Biochemist: The target is a helix-turn-helix domain-containing protein from Micrococcaceae: MDKQDLPVITTQATVLEWLTPTEICHELQIPLQTFYQWRSRGVGPHAYRIGKHLRVSKADFEAWLVLRSDP

The starting antibody Fv, numbered sequentially along each chain, is: VH: EVQLQQSGAELVRPGASVKLSCKASGYTFTNSAAHWVKQTPVHGLEWIGAIDVKNGEIVYNQKFKGKATLTADISSTTAYMELRSLTSEDSAVYFCISRNVEERKAYWGQGTTLTVSS VL: DIVMTQSPSSLAVSAGEKVTLSCKSSQSLLIKIFKKNLFAWYQQKPGLSPTLLIYWASTRYSGVPDRFTGSGSGTDFTLTITSVQAEDLAVYYCKQALITQTFGGGTKLEIK

Structure prediction before any mutation:
Amino acid sequence: MDKQDLPVITTQATVLEWLTPTEICHELQIPLQTFYQWRSRGVGPHAYRIGKHLRVSKADFEAWLVLRSDP
Amino acid sequence: EVQLQQSGAELVRPGASVKLSCKASGYTFTNSAAHWVKQTPVHGLEWIGAIDVKNGEIVYNQKFKGKATLTADISSTTAYMELRSLTSEDSAVYFCISRNVEERKAYWGQGTTLTVSS
Amino acid sequence: DIVMTQSPSSLAVSAGEKVTLSCKSSQSLLIKIFKKNLFAWYQQKPGLSPTLLIYWASTRYSGVPDRFTGSGSGTDFTLTITSVQAEDLAVYYCKQALITQTFGGGTKLEIK
Repeated sequence: MDKQDLPVITTQATVLEWLTPTEICHELQIPLQTFYQWRSRGVGPHAYRIGKHLRVSKADFEAWLVLRSDP
Repeated sequence: EVQLQQSGAELVRPGASVKLSCKASGYTFTNSAAHWVKQTPVHGLEWIGAIDVKNGEIVYNQKFKGKATLTADISSTTAYMELRSLTSEDSAVYFCISRNVEERKAYWGQGTTLTVSS
Repeated sequence: DIVMTQSPSSLAVSAGEKVTLSCKSSQSLLIKIFKKNLFAWYQQKPGLSPTLLIYWASTRYSGVPDRFTGSGSGTDFTLTITSVQAEDLAVYYCKQALITQTFGGGTKLEIK
């Protein structure tokens, strides 16, 4: 599955945006392996598996950052 | 009303361990992360680490790995930090901070003074 | 590890003066997809717990007077206090929170 097959969920006029593990790691300046280690330990931002691909919503990434950082 | 009540001052001997507590009330404890900060005159404020209360994820400052252990007890709404193998370098004021996702607010406890002395 | 370097380490000014405090990060703190820097300023008055002044580099926390202004992005950040008042006597700390958290060494502000 690729990004064009991701569901677009419109609730209360909102549209979910999706990020790949590579995009998240680029923003956080960490190796991709760190993201997958988080996944194997049951931690890190919430992710959905769509086929063989992992996706994280922008909202879930922000929520995870908030808990680990300043307000 | 949100409150963080930290345990009282501790006077301990070198080599011992101590477990500091931070009792939370007035918010949903499981929707929070508990952070701990050390303060000394020499080093100022130093972040020790944080624990996500719901899923138990912990991140440590590398300097404090092996020194500090963070836990949380959901049933008592209390976060804990254990410091082991105490030395005089561990004498400090320790703050707990609760980070609440829903309100995007952080609440600081009043601090616990730890004195390590023979 | 991300190093946070504050300057000056201390200063003393008269009430009503403008002060500017600097903080530099050893790596960028900008999360580009959110256009936000994971950077904050804290104030600690004598004998009290630290309090949050500014988060996301430039957003005032609730109740913070508008004489406190945060600016900067990436690696260079500034706290400006216009018309300093006697109650602003404190140590000011910057902090990064990209993955772990690191405080700067602090800037001690005294009012003459």

Every structure and binding effect here is computed rather than measured.

The first step is VH R99K with VL F34K. The arginine hydrogen-bonds to the target's V66 backbone and touches its L67 and P71; the phenylalanine rests on target K58, F61, E62 and L65. Verdict?

Structural biologist: Strongly detrimental, by prediction, with no reliable pose. Lysine probably suits the partly oily F61/L65 patch poorly, though either change could be responsible.

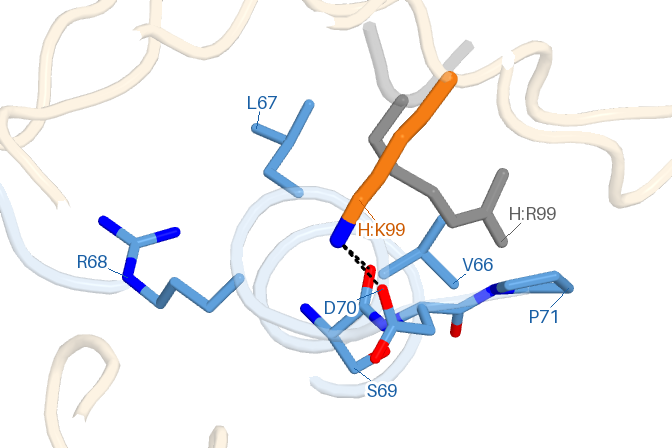
VH R99K beside target V66 through P71, with the old side chain gray, the new one orange and target residues blue. Only one of the repeated predictions is pictured each time, with dashes for its possible hydrogen bonds; some don't hold up in repeat predictions, and the text doesn't count them.

Biochemist: VL I31F replaces an isoleucine touching target E27. Beneficial, detrimental or neutral?

Structural biologist: Detrimental in the model. The ring also reaches target L28, F61 and L65, but VL S28, L98 and I99 each lose a contact. The extra bulk may displace its neighbours.

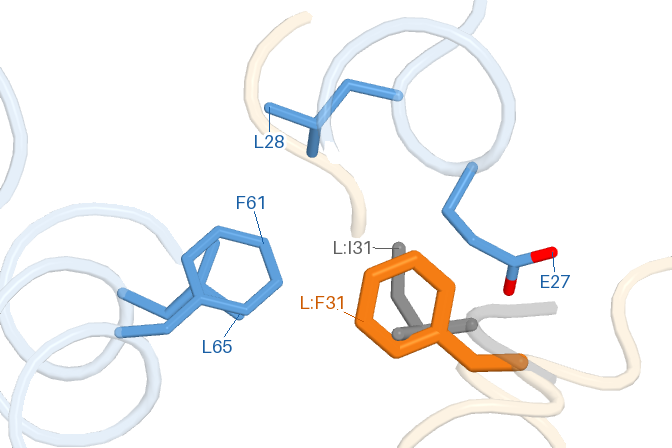
VL I31F with target E27, L28, F61 and L65.

Biochemist: Next is VL I33V/A97S/Q101N. I33 touches target L19, E27 and F61 and bonds to K58 through its backbone; A97 meets target S69, and Q101 bonds to the target's R68 backbone. Does binding improve?

Structural biologist: Yes, predicted binding improves, making this the current lead. VL S97 and N101 keep their predecessors' contacts, while V33 adds packing on target K58 and a backbone bond to E27. Valine may let the loop settle closer, though the credit is shared.

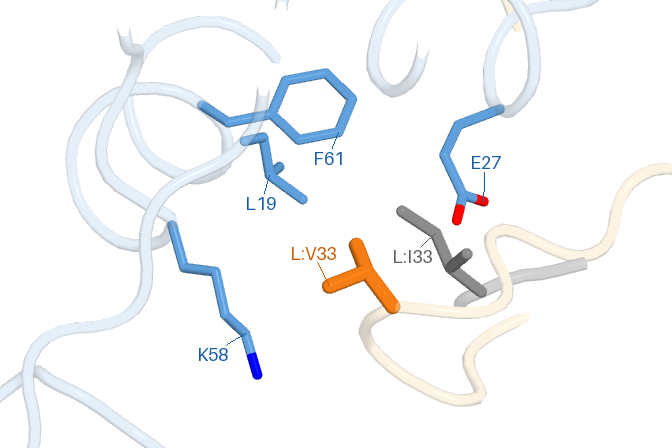
VL I33V with target L19, E27, K58 and F61.

Biochemist: VH R99 now bonds to the backbone of target V66, S69 and D70, also touching L67 and P71. How does R99I affect the bound state?

Structural biologist: It is predicted to be stabilised, and the change stays. Isoleucine gives up those bonds and lies against target V66 and P71, while VL K95 gains a backbone bond to target S69. A compact hydrophobe may be cheaper to bury here than a charge.

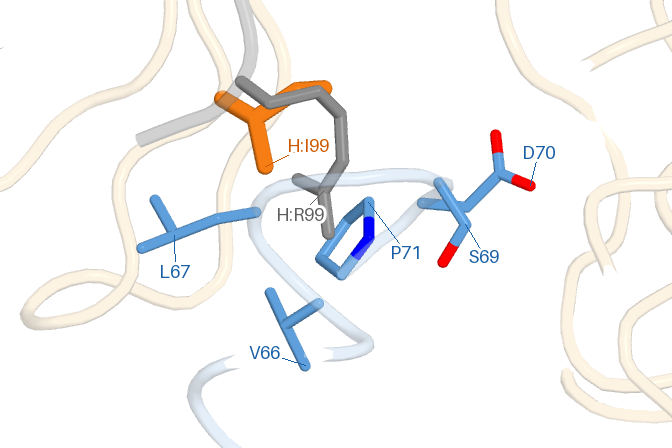
VH R99I with target V66, L67, S69, D70 and P71.

Biochemist: In VL, S97 touches target S69, and I99 touches target L28 and I30, with a backbone bond to R68. Is S97G/I99L an upgrade?

Structural biologist: Yes, a predicted upgrade, and both carry forward. Glycine only grazes target S69; leucine keeps L28 and the R68 bond, trading I30 for W38 and W64. Its shape plausibly suits those tryptophans, though glycine may contribute.

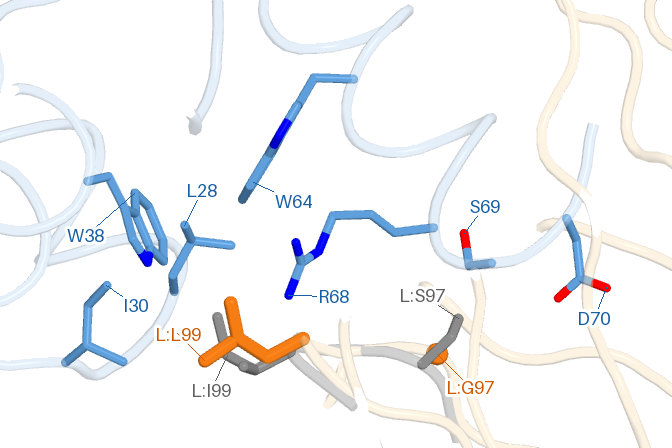
VL S97G/I99L with target L28, I30, W38, W64, R68 and S69.

Biochemist: Now VH V101L/E103D/A106I with VL A57G. V101 contacts target A63, V66 and L67, and A106 contacts target P71; the other two have no steady partner. Verdict?

Structural biologist: Beneficial, as computed, so all four join the current lead. Their partners are unchanged, although VL Y55 gains target D70 and VL W56 gains target L65. The larger hydrophobes may fill space better, but no change is isolated.

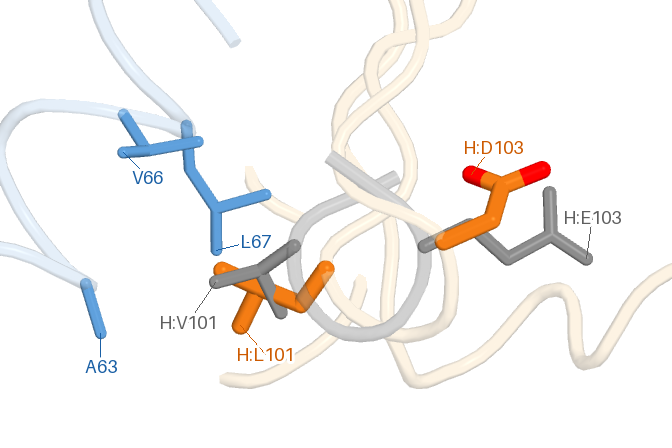
VH V101L/E103D with target A63, V66 and L67.

Biochemist: Which label fits VL L30I/L99F? L30 skims target E27, while L99 nestles among target L28, I30, W38 and W64.

Structural biologist: Detrimental, by prediction. VL I30 still skims target E27, but F99 loses target L28 and W64. The rigid ring may fit this hollow less well than leucine.

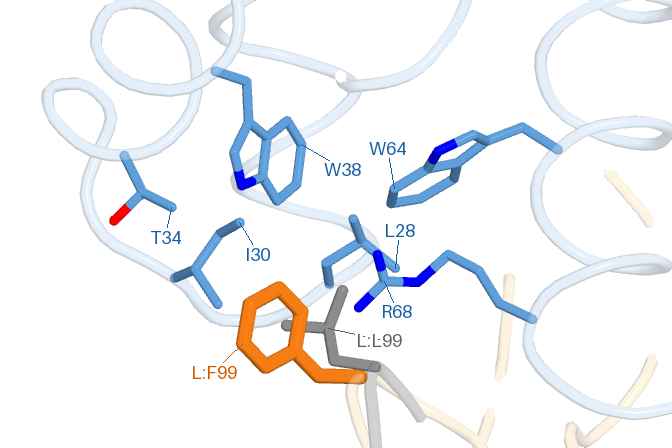
VL L99F with target L28, I30, W38, W64 and R68.

Biochemist: VH E57 touches target V43, hydrogen-bonds to W64 and the G44 backbone, and forms a salt bridge with R68. Does E57V bind better than the current lead?

Structural biologist: No, predicted binding declines. Valine retains only the target V43 contact. It cannot replace the carboxylate's polar bonds, which likely explains the loss.

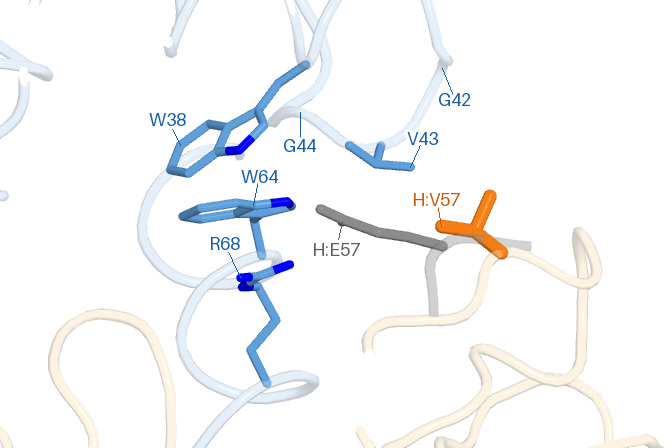
VH E57V with target V43, G44, W64 and R68.

Biochemist: VL K32 bonds to target E27 through its backbone. What does K32S do to the bound state?

Structural biologist: It is essentially unaltered in the model, so lysine stays. Serine keeps that bond and adds another to target E27, perhaps too exposed to water to pay off.

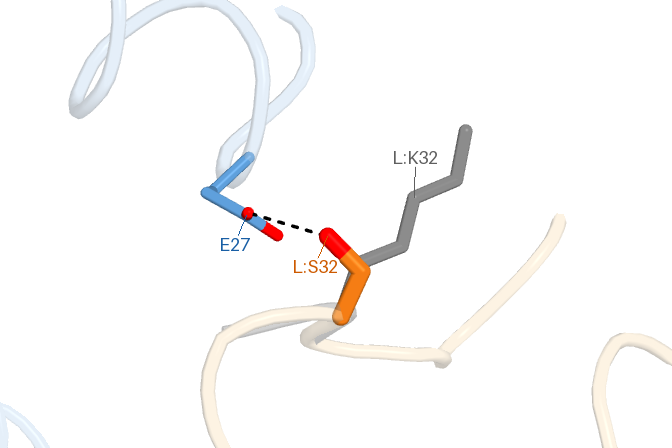
VL K32S with target E27.

Biochemist: Is VH L101G with VL L38H an upgrade? L101 covers target A63, V66 and L67; L38 only brushes target L65 and S69.

Structural biologist: No, it's a large predicted downgrade. Histidine packs against target L65, but glycine scarcely reaches L67, and VH I99 and R104 lose contacts with target P71. Uncovering the hydrophobic helix face is a likely cost, though histidine may share the blame.

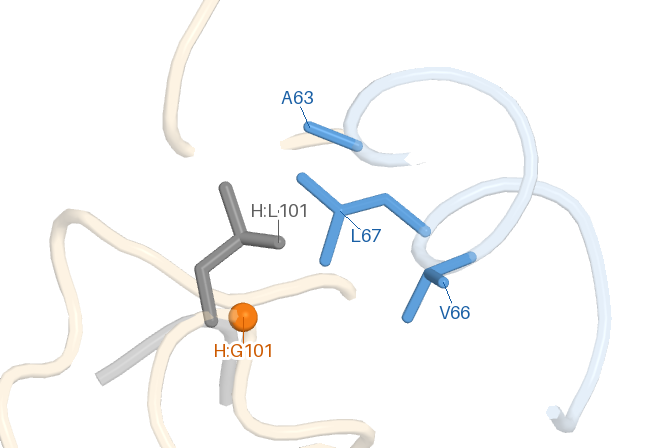
VH L101G with target A63, V66 and L67.

Biochemist: Consider VH R104L with VL F34R/L99D. R104 pairs with target E62, touches V66 and bonds to the P71 backbone. F34 sits on the target's F61/L65 patch, and L99 by its tryptophans. Verdict?

Structural biologist: Strongly detrimental by prediction, leaving no dependable pose. Removing a salt bridge and putting charges against two hydrophobic patches could each hurt.

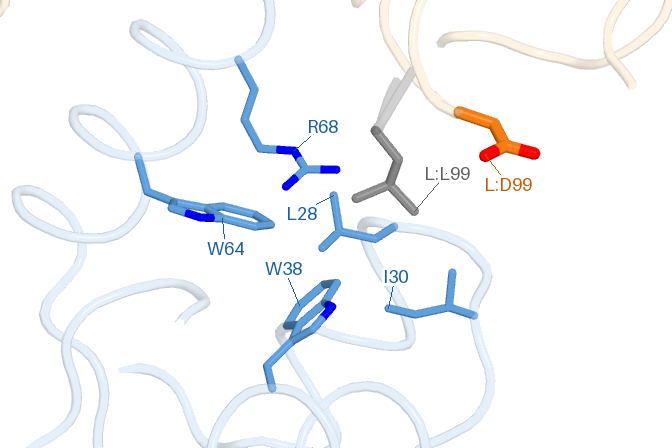
VL L99D laid onto the earlier design's pose, with target L28, I30, W38, W64 and R68.

Biochemist: VH D52 hardly reaches target L67. Choose a label for D52E.

Structural biologist: Neutral, as modelled, and it isn't kept. Glutamate lies against target L67, but VL L99 loses target W64. A charged group probably gains little from touching leucine.

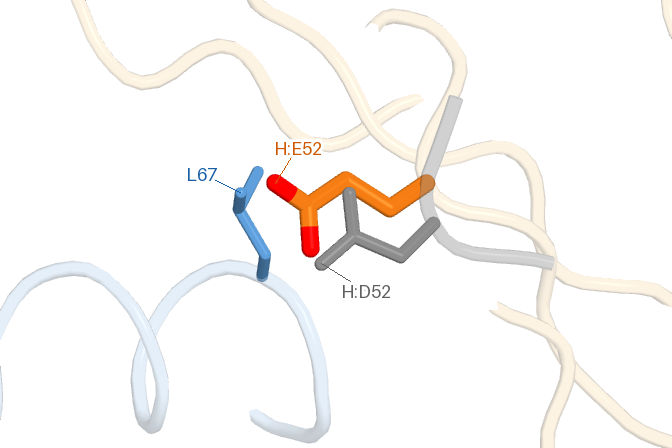
VH D52E with target L67.

Biochemist: Next, VH E57D/I106T with VL G97A/N101H. E57 bonds to target G44, W64 and R68, and I106 touches target P71. G97 grazes target S69, and N101 bonds to the target's R68 backbone. Does binding improve?

Structural biologist: No, predicted binding falls sharply. Aspartate pairs with target R41 and R68 but misses G44 and W64, perhaps being too short. Threonine keeps target P71. Both new VL residues press on target S69, and VL L99 loses its R68 bond, suggesting crowding.

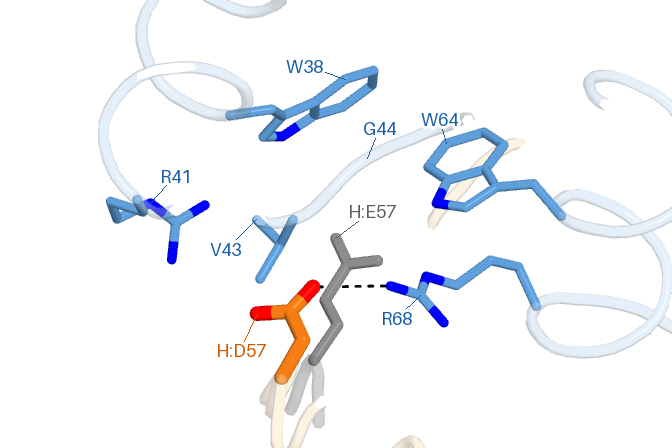
VH E57D with target R41, V43, G44, W64 and R68.

Biochemist: How does VH K105V with VL N101Q affect the bound state? K105 brushes target P71, and N101 has its bond to target R68.

Structural biologist: It is predicted to be greatly destabilised. Glutamine keeps the bond and valine has no steady partner. VH E57 loses target G44 and VL Y55 loses target D70, but the contacts don't explain so large a drop.

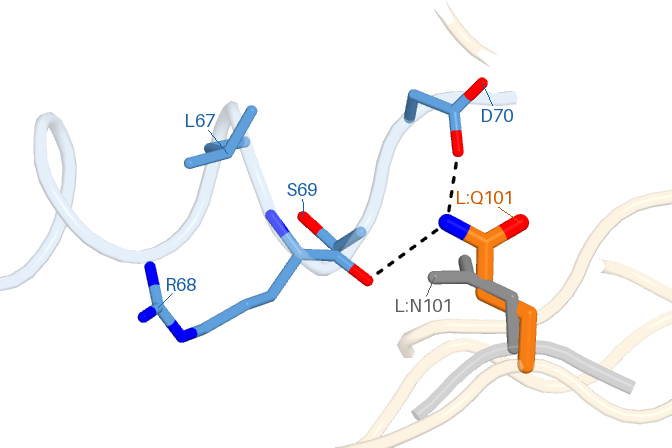
VL N101Q with target L67 through D70.

Biochemist: Is VH H35Q with VL F34W/G97Q/N101G an upgrade? H35 bonds to the target's L67 backbone and touches R68. The VL residues meet the target's F61/L65 patch, S69 and R68, respectively.

Structural biologist: No, a severe predicted downgrade, without a trustworthy pose. Tryptophan and the VL glutamine may be too bulky, and glycine cannot make asparagine's side-chain bond. The causes can't be separated.

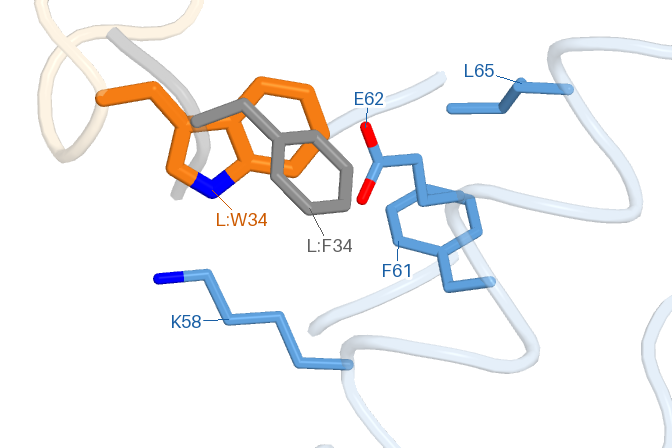
VL F34W laid onto the earlier design's pose, with target K58, F61, E62 and L65.

Biochemist: Now VH H35D/L101W with VL V33N. H35 holds target L67 and R68, L101 covers target A63, V66 and L67, and V33 meets target L19, E27, K58 and F61. Verdict?

Structural biologist: Strongly detrimental in the model; no convincing complex forms. Aspartate could bury a charge, tryptophan could clash, and asparagine brings polarity to a largely hydrophobic spot.

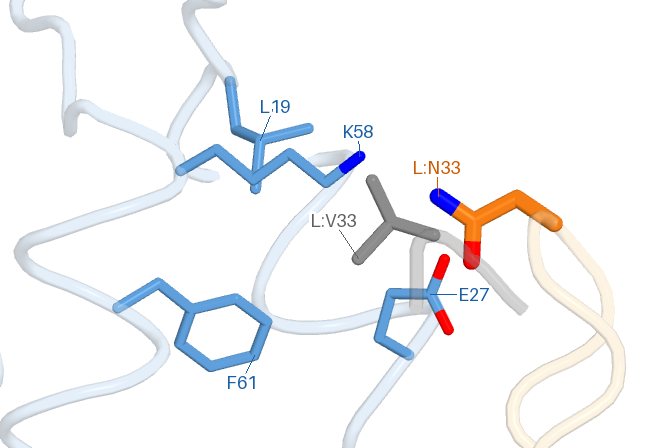
VL V33N laid onto the earlier design's pose, with target L19, E27, K58 and F61.

Biochemist: Which label fits VH D103K with VL G97A/N101H? D103 has no steady partner, G97 grazes target S69, and N101 bonds to target R68.

Structural biologist: Detrimental, as computed. Lysine finds no steady partner either. Both VL replacements again press on target S69, while VH I99 and R104 lose contacts with target P71. This pair may crowd the target's tail, though it never appears alone.

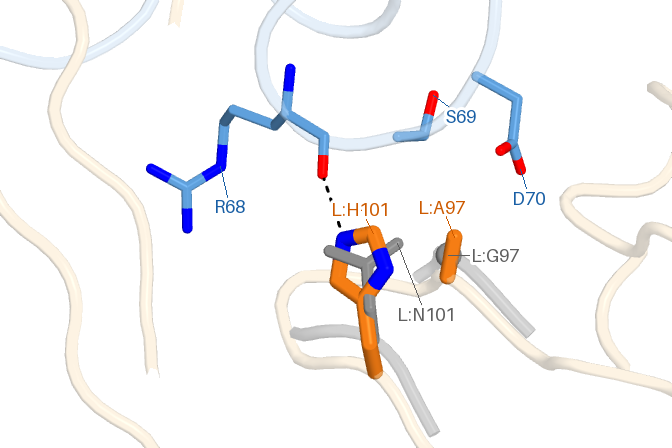
VL G97A/N101H with target R68, S69 and D70.

Biochemist: Does VL V33I/F39L/Y61I improve on the current lead? V33 sits by target L19 and F61, with backbone bonds to E27 and K58; F39 and Y61 skim target D70 and P71, respectively.

Structural biologist: No, predicted binding declines. Isoleucine at 33 loses the target E27 bond and K58 packing, and the other two lack steady contacts. VH R104 and I106 also release target P71. The lost aromatics may have supported the tail's seat indirectly.

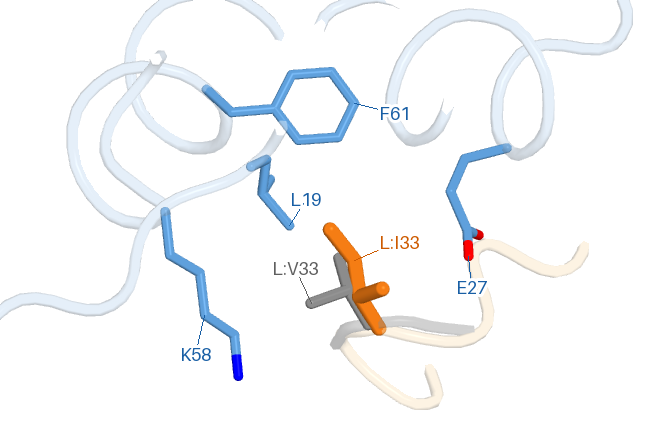
VL V33I with target L19, E27, K58 and F61.

Biochemist: Which design is best overall, and what does this target want?

Structural biologist: The step six design, predicted to bind far better than the start, carries VH R99I/V101L/E103D/A106I and VL I33V/A57G/A97G/I99L/Q101N: VH: EVQLQQSGAELVRPGASVKLSCKASGYTFTNSAAHWVKQTPVHGLEWIGAIDVKNGEIVYNQKFKGKATLTADISSTTAYMELRSLTSEDSAVYFCISINLEDRKIYWGQGTTLTVSS VL: DIVMTQSPSSLAVSAGEKVTLSCKSSQSLLIKVFKKNLFAWYQQKPGLSPTLLIYWGSTRYSGVPDRFTGSGSGTDFTLTITSVQAEDLAVYYCKQGLLTNTFGGGTKLEIK

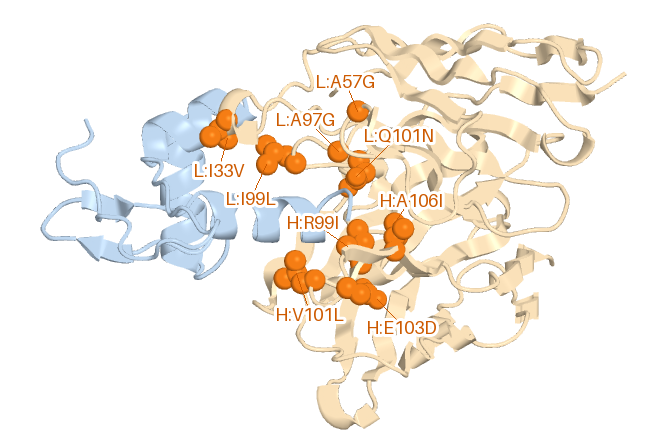
The final complex, with the target pale blue, the binder pale orange and side chains differing from the start as orange spheres.

The predictions favor aliphatic side chains at VH 99, 101 and 106 against target A63, V66, L67 and P71. In VL, they favor valine at 33 and phenylalanine at 34 around target F61, and leucine at 99 by target W38 and W64.

The preferred polar anchors are VH E57 for target G44, W64 and R68, VH H35 and VL N101 for the target backbone, VH R104 for target E62, and VL K95 for target D70. Many of these preferences rest on combined changes, whereas VH I99 and E57 have single-change support.

The models argue against charges on the hydrophobic patches, aromatic rings at VL 31 or 99, and crowding near target S69. Extra contacts alone don't ensure better predicted binding, especially when neighbours lose theirs.